The target is the molybdopterin synthase sulfur carrier subunit from Gammaproteobacteria.

Target sequence: MKILFFAQLKEQLGIDSVDVHISEQTTAKQLLQHLVKENPQWQAFLERDDLMCAVDQVMLSPQDIQNQPIANTQEVAFFPPVTGG

Starting antibody Fv, with heavy (HC) and light (LC) chains each numbered sequentially: VH: QVQLQESGPGLVKPSETLSLTCTVSGGSIRKAGVVWGWIRQPPGKGLEWIGSILVGGSTFYNPSLKSRVTISVDTSKNQFSLKMNSMTAADTAVYYCARLDLDLGSSYLSEDSGGFQYWGQGTLVTVSS VL: QSALTQPPSVSGAPGQRVAISCTGSSANIGDDNDVHWYQQLPRTAPKLLIYGNDKRPSGVPDRFSGSQSGTSASLVITGLQPEDEADYFCQSSDIILNGKVFGTGTKVTVL

A model of the two together, with the target as the first chain:
């Protein structure tokens, strides 16, 4: 699967995308855990509960981030929280 | 092309709750990188931002209205809604729904760095006894 | 007050240049607060003309330009045309009020 990073998250990681193949069923939350395991230097930026996620350009709810399975053929995007006000 | 259309009552009694719906066509309400907003304009007056919602993210409210405003999304109907409690004559206005596109290429995501690019036609809501 | 200050009206002849000021404070216009501009033709929804101080959406003519300096912003219309007769609103965010704020509006009259 192709994983995209945007905005300050892309800046913090120093990369805009990675390709990952997960042999087991995974959710967006589990995918973040996998990325931290393989890239411990990313822990401070990916180990958080407020990242937003889109799969194939469709936004996931907080429930879908934890529960919706993601296929290796899909594109996953992670965003930092949007600020306002 | 994405289109937005407001629907709801044109007349509301004082102290009652306004309920408006914005129907989105030509695109998904869940589209990544967009924020959905409500803006109002009293007849012959300026614009006032009511609030905005990012699907899968935060809801932002005008603090002067926050105590009586709720914005929500119904993804199954491709709609977002405004509820405003305790309506008064001062709330008589044209109500617009709109879409703001985030700059995903920027180094910082803020709904304040963009403007509302797509607007509904507006619906007049009159508060009268 | 939460509004950005604009002149109530400006006017110009066809082909001339007009400028619309938008005056705020350090709480709502500055390096960290972008200014956006909207055109509103009579009985229509607002149309985004300028965002991010100086950027034009696709389809907006280059005779519309925006700038920001200090706690003020400016919309400039060059080559003024009869169809430019409309109301114009600036908009920013305010860190004290914690929300989006619009300007008081400027009516442009084409003479």
């Amino acid at each position: 699967m192709k994983i995209l990073f945007f905005a300050q998250l892309k800046e913090q990681l120093g990369i805009d995308s990675v390709d990952v193949h997960i042999s087991e069923q995974t959710t967006a939350k589990q995918l973040l855990q996998h990325l931290v395991k393989e890239n411990p230097q990313w822990q401070a930026f990916l180990e958080r509960d407020d990242l937003m996620c889109a799969v194939d350009q469709v936004m996931l709810s907080p429930q879908d981030i934890q529960n919706q399975p993601i296929a290796n053929t899909q594109e996953v995007a992670f965003f930092p929280p949007v600020t306002g006000g | 092309q994405v289109q937005l259309q407001e629907s709801g009552p044109g007349l509301v009694k004082p102290s009652e709750t306004l309920s408006l719906t914005c129907t989105v066509s030509g695109g998904s309400i869940r589209k990544a990188g967009v924020v959905w907003g409500w803006i109002r304009q009293p007849p012959g007056k300026g614009l006032e931002w009511i609030g905005s919602i990012l699907v899968g993210g935060s809801t932002f409210y005008n603090p002067s209205l926050k105590s009586r405003v709720t914005i929500s999304v119904d993804t199954s109907k491709n709609q977002f809604s405004l509820k405003m409690n305790s309506m008064t004559a001062a709330d008589t206005a044209v109500y617009y729904c709109a879409r703001l596109d985030l700059d995903l290429g920027s180094s910082y995501l803020s709904e304040d760095s963009g403007g509302f690019q797509y607007w509904g036609q507006g619906t007049l809501v009159t508060v009268s006894s | 007050q939460s509004a950005l200050t604009q002149p109530p009206s400006v006017s110009g002849a066809p082909g001339q240049r007009v400028a619309i000021s938008c005056t705020g404070s350090s709480a709502n216009i500055g390096d960290d607060n972008d200014v956006h501009w909207y055109q509103q033709l009579p009985r229509t929804a607002p149309k985004l003309l300028i965002y991010g101080n100086d950027k034009r959406p696709s389809g907006v003519p280059d005779r519309f330009s925006g700038s920001q300096s200090g706690t003020s912003a400016s919309l400039v219309i060059t080559g003024l045309q009869p169809e430019d007769e409309a109301d114009y609103f600036c908009q920013s965010s305010d860190i004290i009020l914690n929300g989006k704020v619009f300007g008081t509006g400027t009516k442009v009259t084409v003479l």

Every structure and binding change here reflects a model's prediction for that variant, not a measurement.

The first variant makes two swaps in CDR-H2, HC p.Val55Ile and HC p.Ser58Trp. The old residues only graze the target's Met59 and Val82, respectively (residues without a chain label belong to the target). The pair scores far below the starting design. HC Ile55 now packs against Met59 and HC Trp58 against Met52, but the antibody shifts, and HC Phe60 loses Thr83 and Gly84. The added bulk may force that move, though neither swap can be singled out.

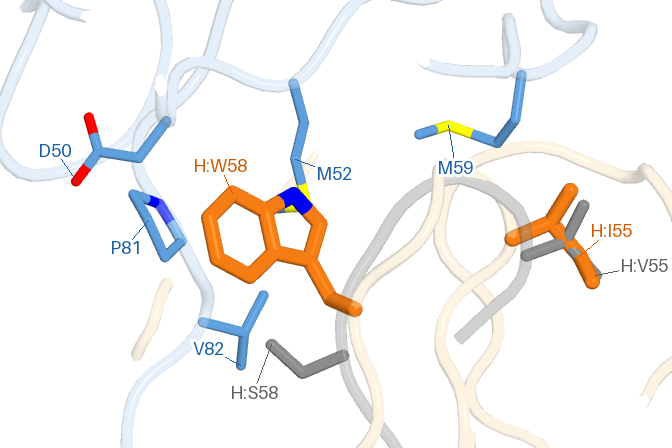
HC p.Ser58Trp and HC p.Val55Ile near Asp50, Met52, Met59, Pro81 and Val82, with old side chains gray, new ones orange and target residues blue. Each close-up shows one of several predicted models, with close polar atoms joined by dashes; the discussion ignores those that don't recur across predictions.

On its own, HC p.Ser58Ile replaces the serine that brushes Val82. It is expected to hurt. Isoleucine makes no more contact than serine did, so the contacts leave the drop unexplained. This spot may simply favor a small, polar residue.

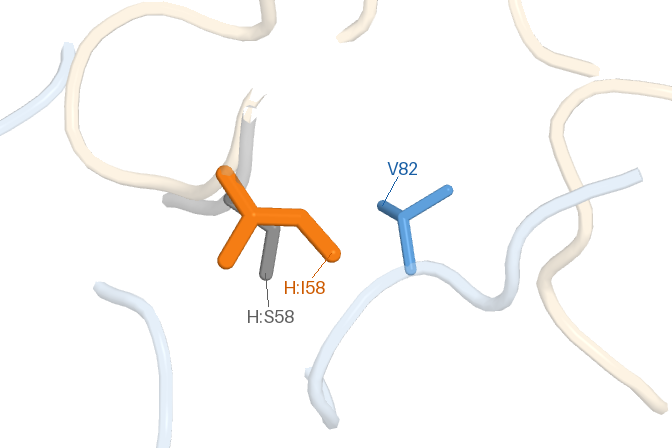
HC p.Ser58Ile beside Val82.

In the same loop, HC p.Gly56Phe adds a ring to a residue that only skims Met52, Leu60 and Ser61. This variant outperforms the starting design in silico and becomes the parent for further swaps. The phenylalanine lies against Met59, Leu60, Ser61 and Pro62, probably burying nonpolar surface that glycine leaves uncovered.

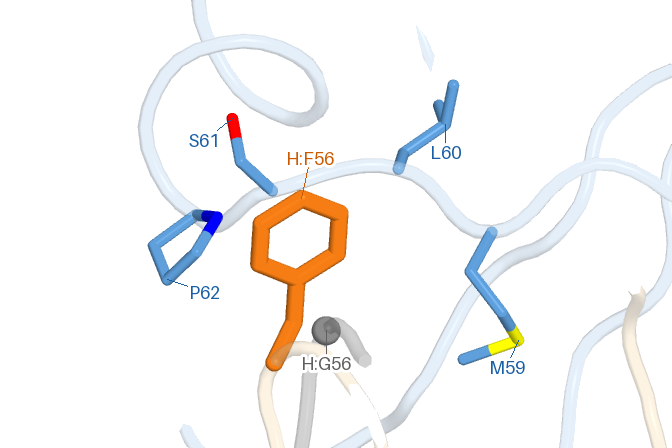
HC p.Gly56Phe with Met59, Leu60, Ser61 and Pro62.

Next come HC p.Arg30Pro and HC p.Ser106Thr. The CDR-H1 arginine rests on Val58, hydrogen bonds to the Met59 backbone and forms a salt bridge with Asp64, while the CDR-H3 serine hardly reaches Ala7. Together the swaps are predicted to be very harmful. Proline keeps Val58 and the backbone-to-backbone bond but gives up the other Met59 bond and the salt bridge. Threonine stays at the margin, making the lost arginine the likelier cause.

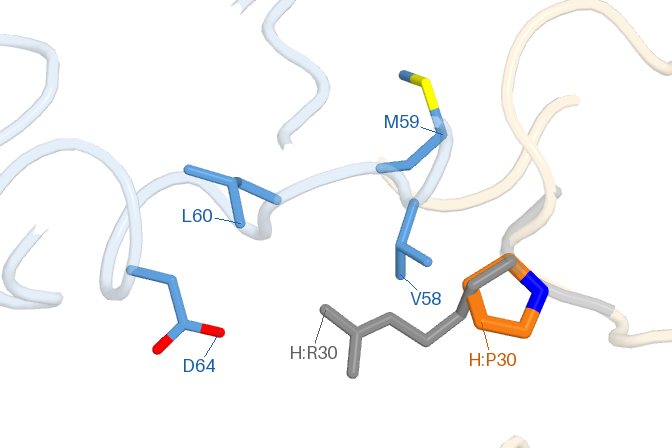
HC p.Arg30Pro with Val58, Met59, Leu60 and Asp64.

Another variant combines HC p.Ala32Ile with HC p.Phe60Tyr. The CDR-H1 alanine touches Gln57 and Met59 and shares a backbone hydrogen bond with Gln57. The CDR-H2 phenylalanine lies along the target's tail, Thr83 to Gly85. The combination is expected to help, and both swaps join the parent. Isoleucine keeps the old contacts and extends to Ala54 and Phe79, apparently filling out a hydrophobic patch. Tyrosine retains the ring packing and adds a hydrogen bond to the Val82 backbone. Either or both could account for the gain.

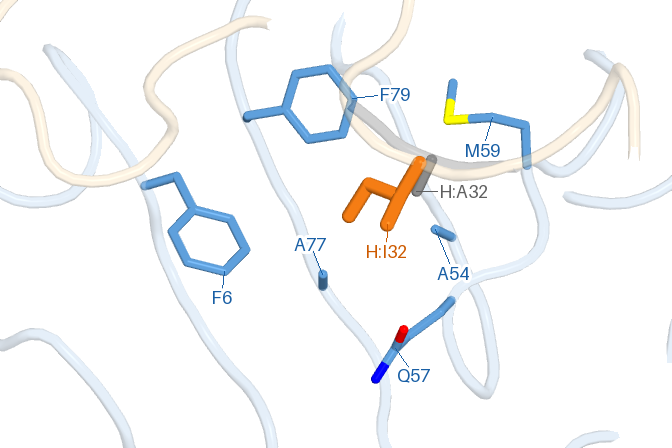
HC p.Ala32Ile among Phe6, Ala54, Gln57, Met59, Ala77 and Phe79.

HC p.Phe56Gly removes the ring covering Met59 through Pro62, while HC p.Ser107Asp changes a CDR-H3 residue that touches Glu11 and bonds backbone to backbone with Gln8. The result scores below the parent. Glycine makes only glancing contacts, and aspartate keeps the Gln8 bond but sets a negative charge near Glu11. The lost packing fits the earlier comparison at HC 56, and repulsion may add to the cost.

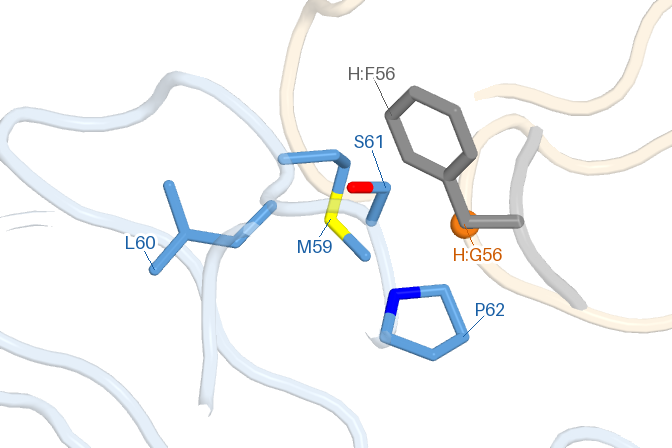
HC p.Phe56Gly with Met59, Leu60, Ser61 and Pro62.

In CDR-H3, HC p.Leu109Gly takes away a side chain nestled against Ala7, Phe79 and Val82, at a position whose backbone hydrogen bonds to Gln8 and Thr83. It underperforms badly in silico. Glycine retains only a faint contact with Ala7, and its neighbors HC Ser107 and HC Tyr108 lose their hold on Gln8. The leucine seems to anchor this whole stretch of loop.

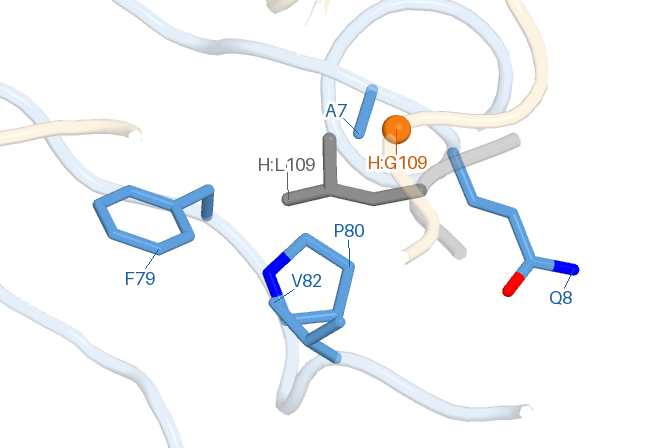
HC p.Leu109Gly with Ala7, Gln8, Phe79, Pro80 and Val82.

Back in CDR-H2, HC p.Phe56Leu and HC p.Tyr60Arg replace the ring on Met59 through Pro62 and the ring along the tail. The pair is expected to hurt considerably. Leucine falls short of Pro62. Arginine trades the Val82 hydrogen bond for one to the Gly84 backbone and stops packing on Thr83, and the salt bridge from HC Arg30 also disappears. Broad, flat rings may suit these surfaces better, though the two effects cannot be separated.

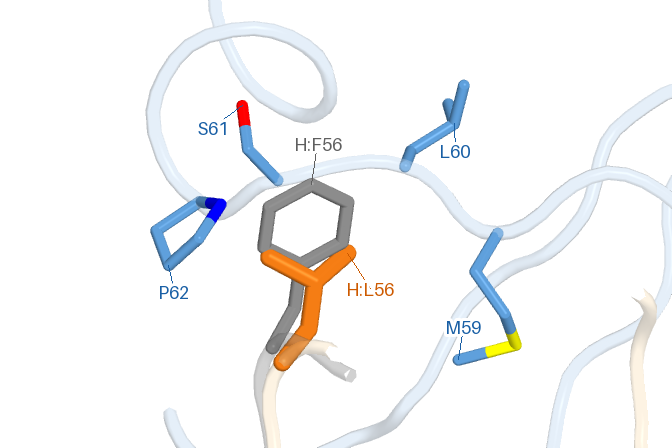
HC p.Phe56Leu with Met59, Leu60, Ser61 and Pro62.

HC p.Gly105Asp and HC p.Tyr108Val both fall in CDR-H3, where the glycine's backbone bonds to Lys10 and the tyrosine leans on Gln8 and Thr83. The swaps are predicted to be harmless, though no gain, so the parent stays. Aspartate barely reaches Lys10 and forms no salt bridge, and valine just brushes Gln8. The original contacts appear to contribute little.

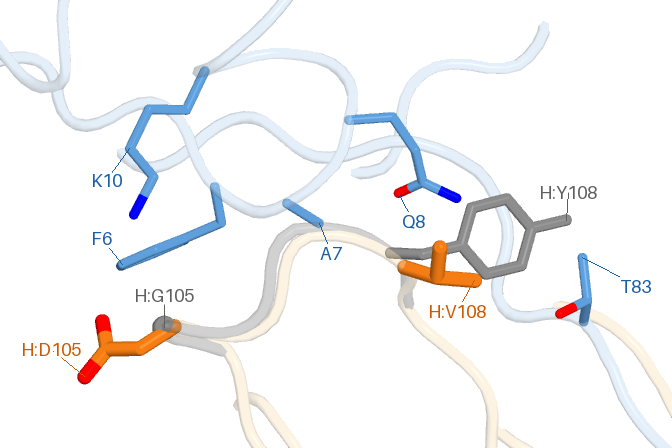
HC p.Tyr108Val and HC p.Gly105Asp near Phe6, Ala7, Gln8, Lys10 and Thr83.

HC p.Leu109Gln puts a polar side chain of similar size in place of the leucine on Ala7, Phe79 and Val82. It is predicted to be harmful. Glutamine finds no lasting contact, and the neighboring residues again let go of Gln8. Taken with the glycine result, this suggests the site needs both bulk and hydrophobic character.

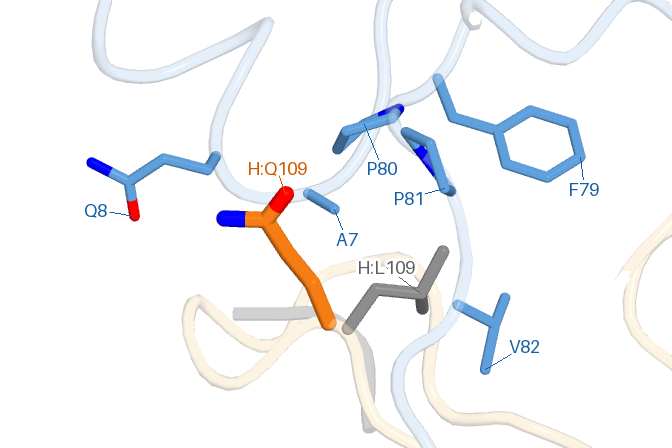
HC p.Leu109Gln with Ala7, Gln8, Phe79, Pro80, Pro81 and Val82.

With HC p.Tyr108His, a smaller ring replaces the one resting on Gln8 and Thr83. This variant scores about level with the parent and is not kept. Histidine hydrogen bonds to both residues, but polar groups that could equally bond to water often bring little net benefit, which may be the case here.

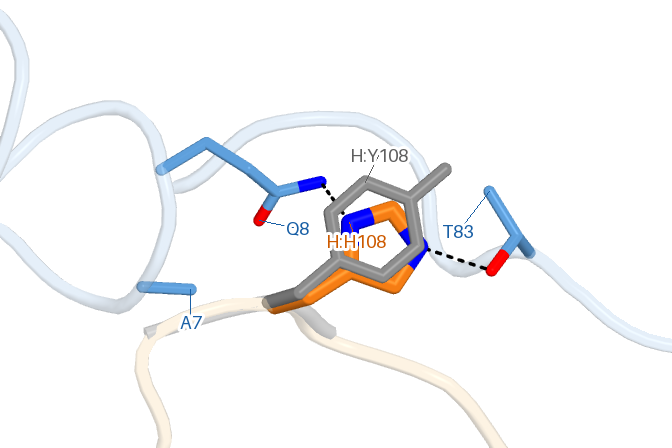
HC p.Tyr108His with Ala7, Gln8 and Thr83.

HC p.Ile32Lys changes the residue tucked against Ala54, Gln57, Met59 and Phe79. It underperforms the parent in silico. Lysine touches the same four residues and even adds a hydrogen bond to Gln57, although HC Trp49 and HC Gly105 lose contacts elsewhere. A plausible cost is placing a charge on a largely nonpolar patch with no acidic partner.

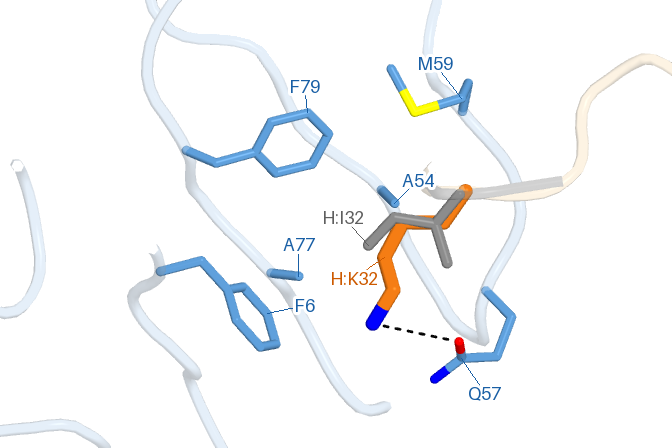
HC p.Ile32Lys among Phe6, Ala54, Gln57, Met59, Ala77 and Phe79.

The next pairing is HC p.Leu54Ile, at a CDR-H2 residue packed against Val82, and HC p.Tyr108Val, again replacing the ring on Gln8 and Thr83. It is expected to make little difference and is set aside. Isoleucine preserves the Val82 contact, while valine only grazes Thr83. Either branched hydrophobic residue seems to serve at HC 54.

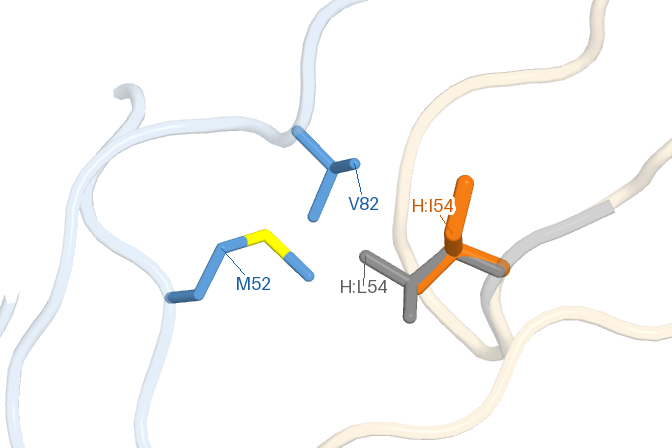
HC p.Leu54Ile with Met52 and Val82.

HC p.Leu102Asn alters a CDR-H3 leucine that also presses on Val82, and HC p.Tyr108Leu alters the tyrosine on Gln8 and Thr83. This variant scores far below the parent. Asparagine loses steady contact with the target, while HC Leu108 moves onto Ala7 and Val82 and HC Leu109 loses Ala7. Since HC 108 tolerates other residues, suspicion falls on the polar swap at HC 102, but the new leucine may also disturb the loop.

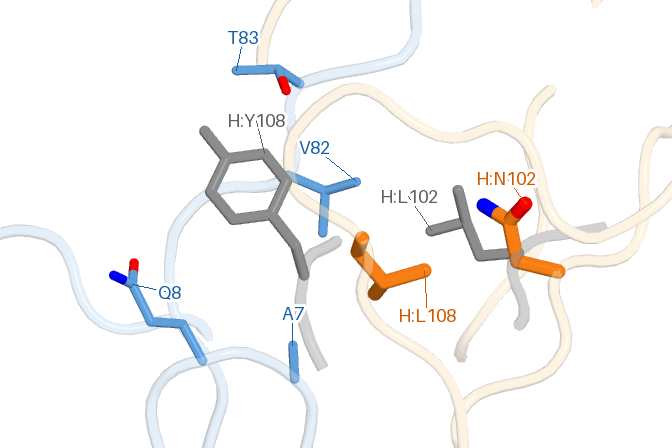
HC p.Tyr108Leu and HC p.Leu102Asn near Ala7, Gln8, Val82 and Thr83.

Also in CDR-H3, HC p.Leu104Phe enlarges a residue lying on Phe6, and HC p.Tyr108Arg puts a charge where the tyrosine meets Gln8 and Thr83. Predicted binding hardly moves, and the parent stands. Phenylalanine reaches Phe79 as well as Phe6, while arginine makes no sustained contact. Both swaps may be neutral, or a gain from one may offset a loss from the other.

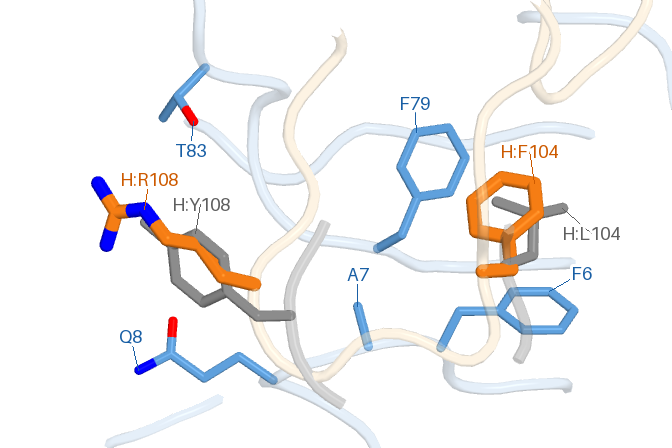
HC p.Leu104Phe and HC p.Tyr108Arg near Phe6, Ala7, Gln8, Phe79 and Thr83.

In CDR-L3, LC p.Gly99Ala adds a methyl group to a residue that bonds backbone to backbone with Gly85. It is predicted to be neither helpful nor harmful and is not carried forward. The bond survives, and the methyl finds no new contact, which probably explains the tie.

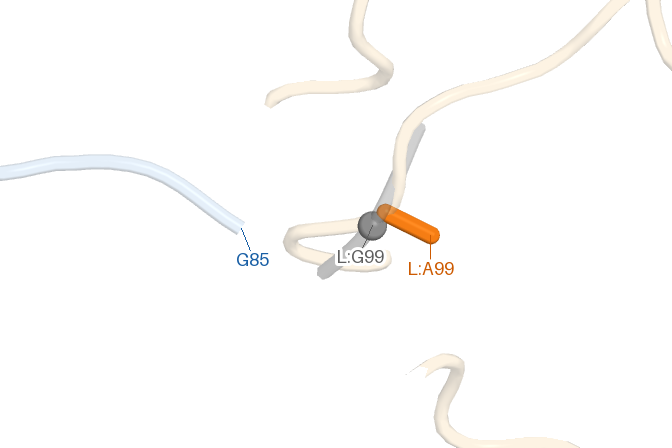
LC p.Gly99Ala beside Gly85.

The best design overall carries HC p.Ala32Ile, HC p.Gly56Phe and HC p.Phe60Tyr. It scores far above the starting antibody, with a confidently predicted interface.

Final sequence: VH: QVQLQESGPGLVKPSETLSLTCTVSGGSIRKIGVVWGWIRQPPGKGLEWIGSILVFGSTYYNPSLKSRVTISVDTSKNQFSLKMNSMTAADTAVYYCARLDLDLGSSYLSEDSGGFQYWGQGTLVTVSS VL: QSALTQPPSVSGAPGQRVAISCTGSSANIGDDNDVHWYQQLPRTAPKLLIYGNDKRPSGVPDRFSGSQSGTSASLVITGLQPEDEADYFCQSSDIILNGKVFGTGTKVTVL

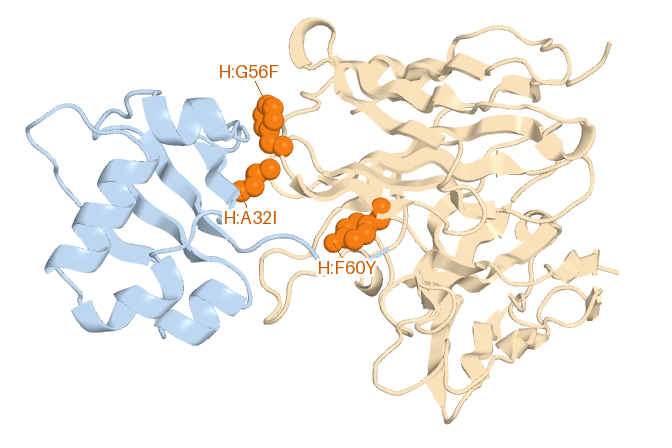
The final complex, with the target pale blue, the binder pale orange and side chains that differ from the start as orange spheres.

Against this target, the predictions favor hydrophobic packing supported by hydrogen bonds to the target's backbone. The clearest cases are leucine at HC 109, against Ala7, Phe79 and Val82, and phenylalanine at HC 56, across Met59 through Pro62. HC 32 favors a nonpolar residue such as isoleucine beside Ala54, Met59 and Phe79. Paired swaps give more tentative support to tyrosine at HC 60 along the tail, arginine at HC 30 near Asp64, and hydrophobic residues at HC 54 and HC 102 around Val82. The backbone bonds to Gln57, Met59 and Thr83 look worth preserving, while HC 105, HC 108 and LC 99 appear to allow some change.

The predictions argue against shrinking HC 109 or making it polar, a positive charge at HC 32, and bulky hydrophobic residues at HC 58. They may also disfavor an acid at HC 107, next to Glu11. Extra contacts alone are not enough: the favored side chains match the chemistry of the surface they cover and leave the neighboring loops in place.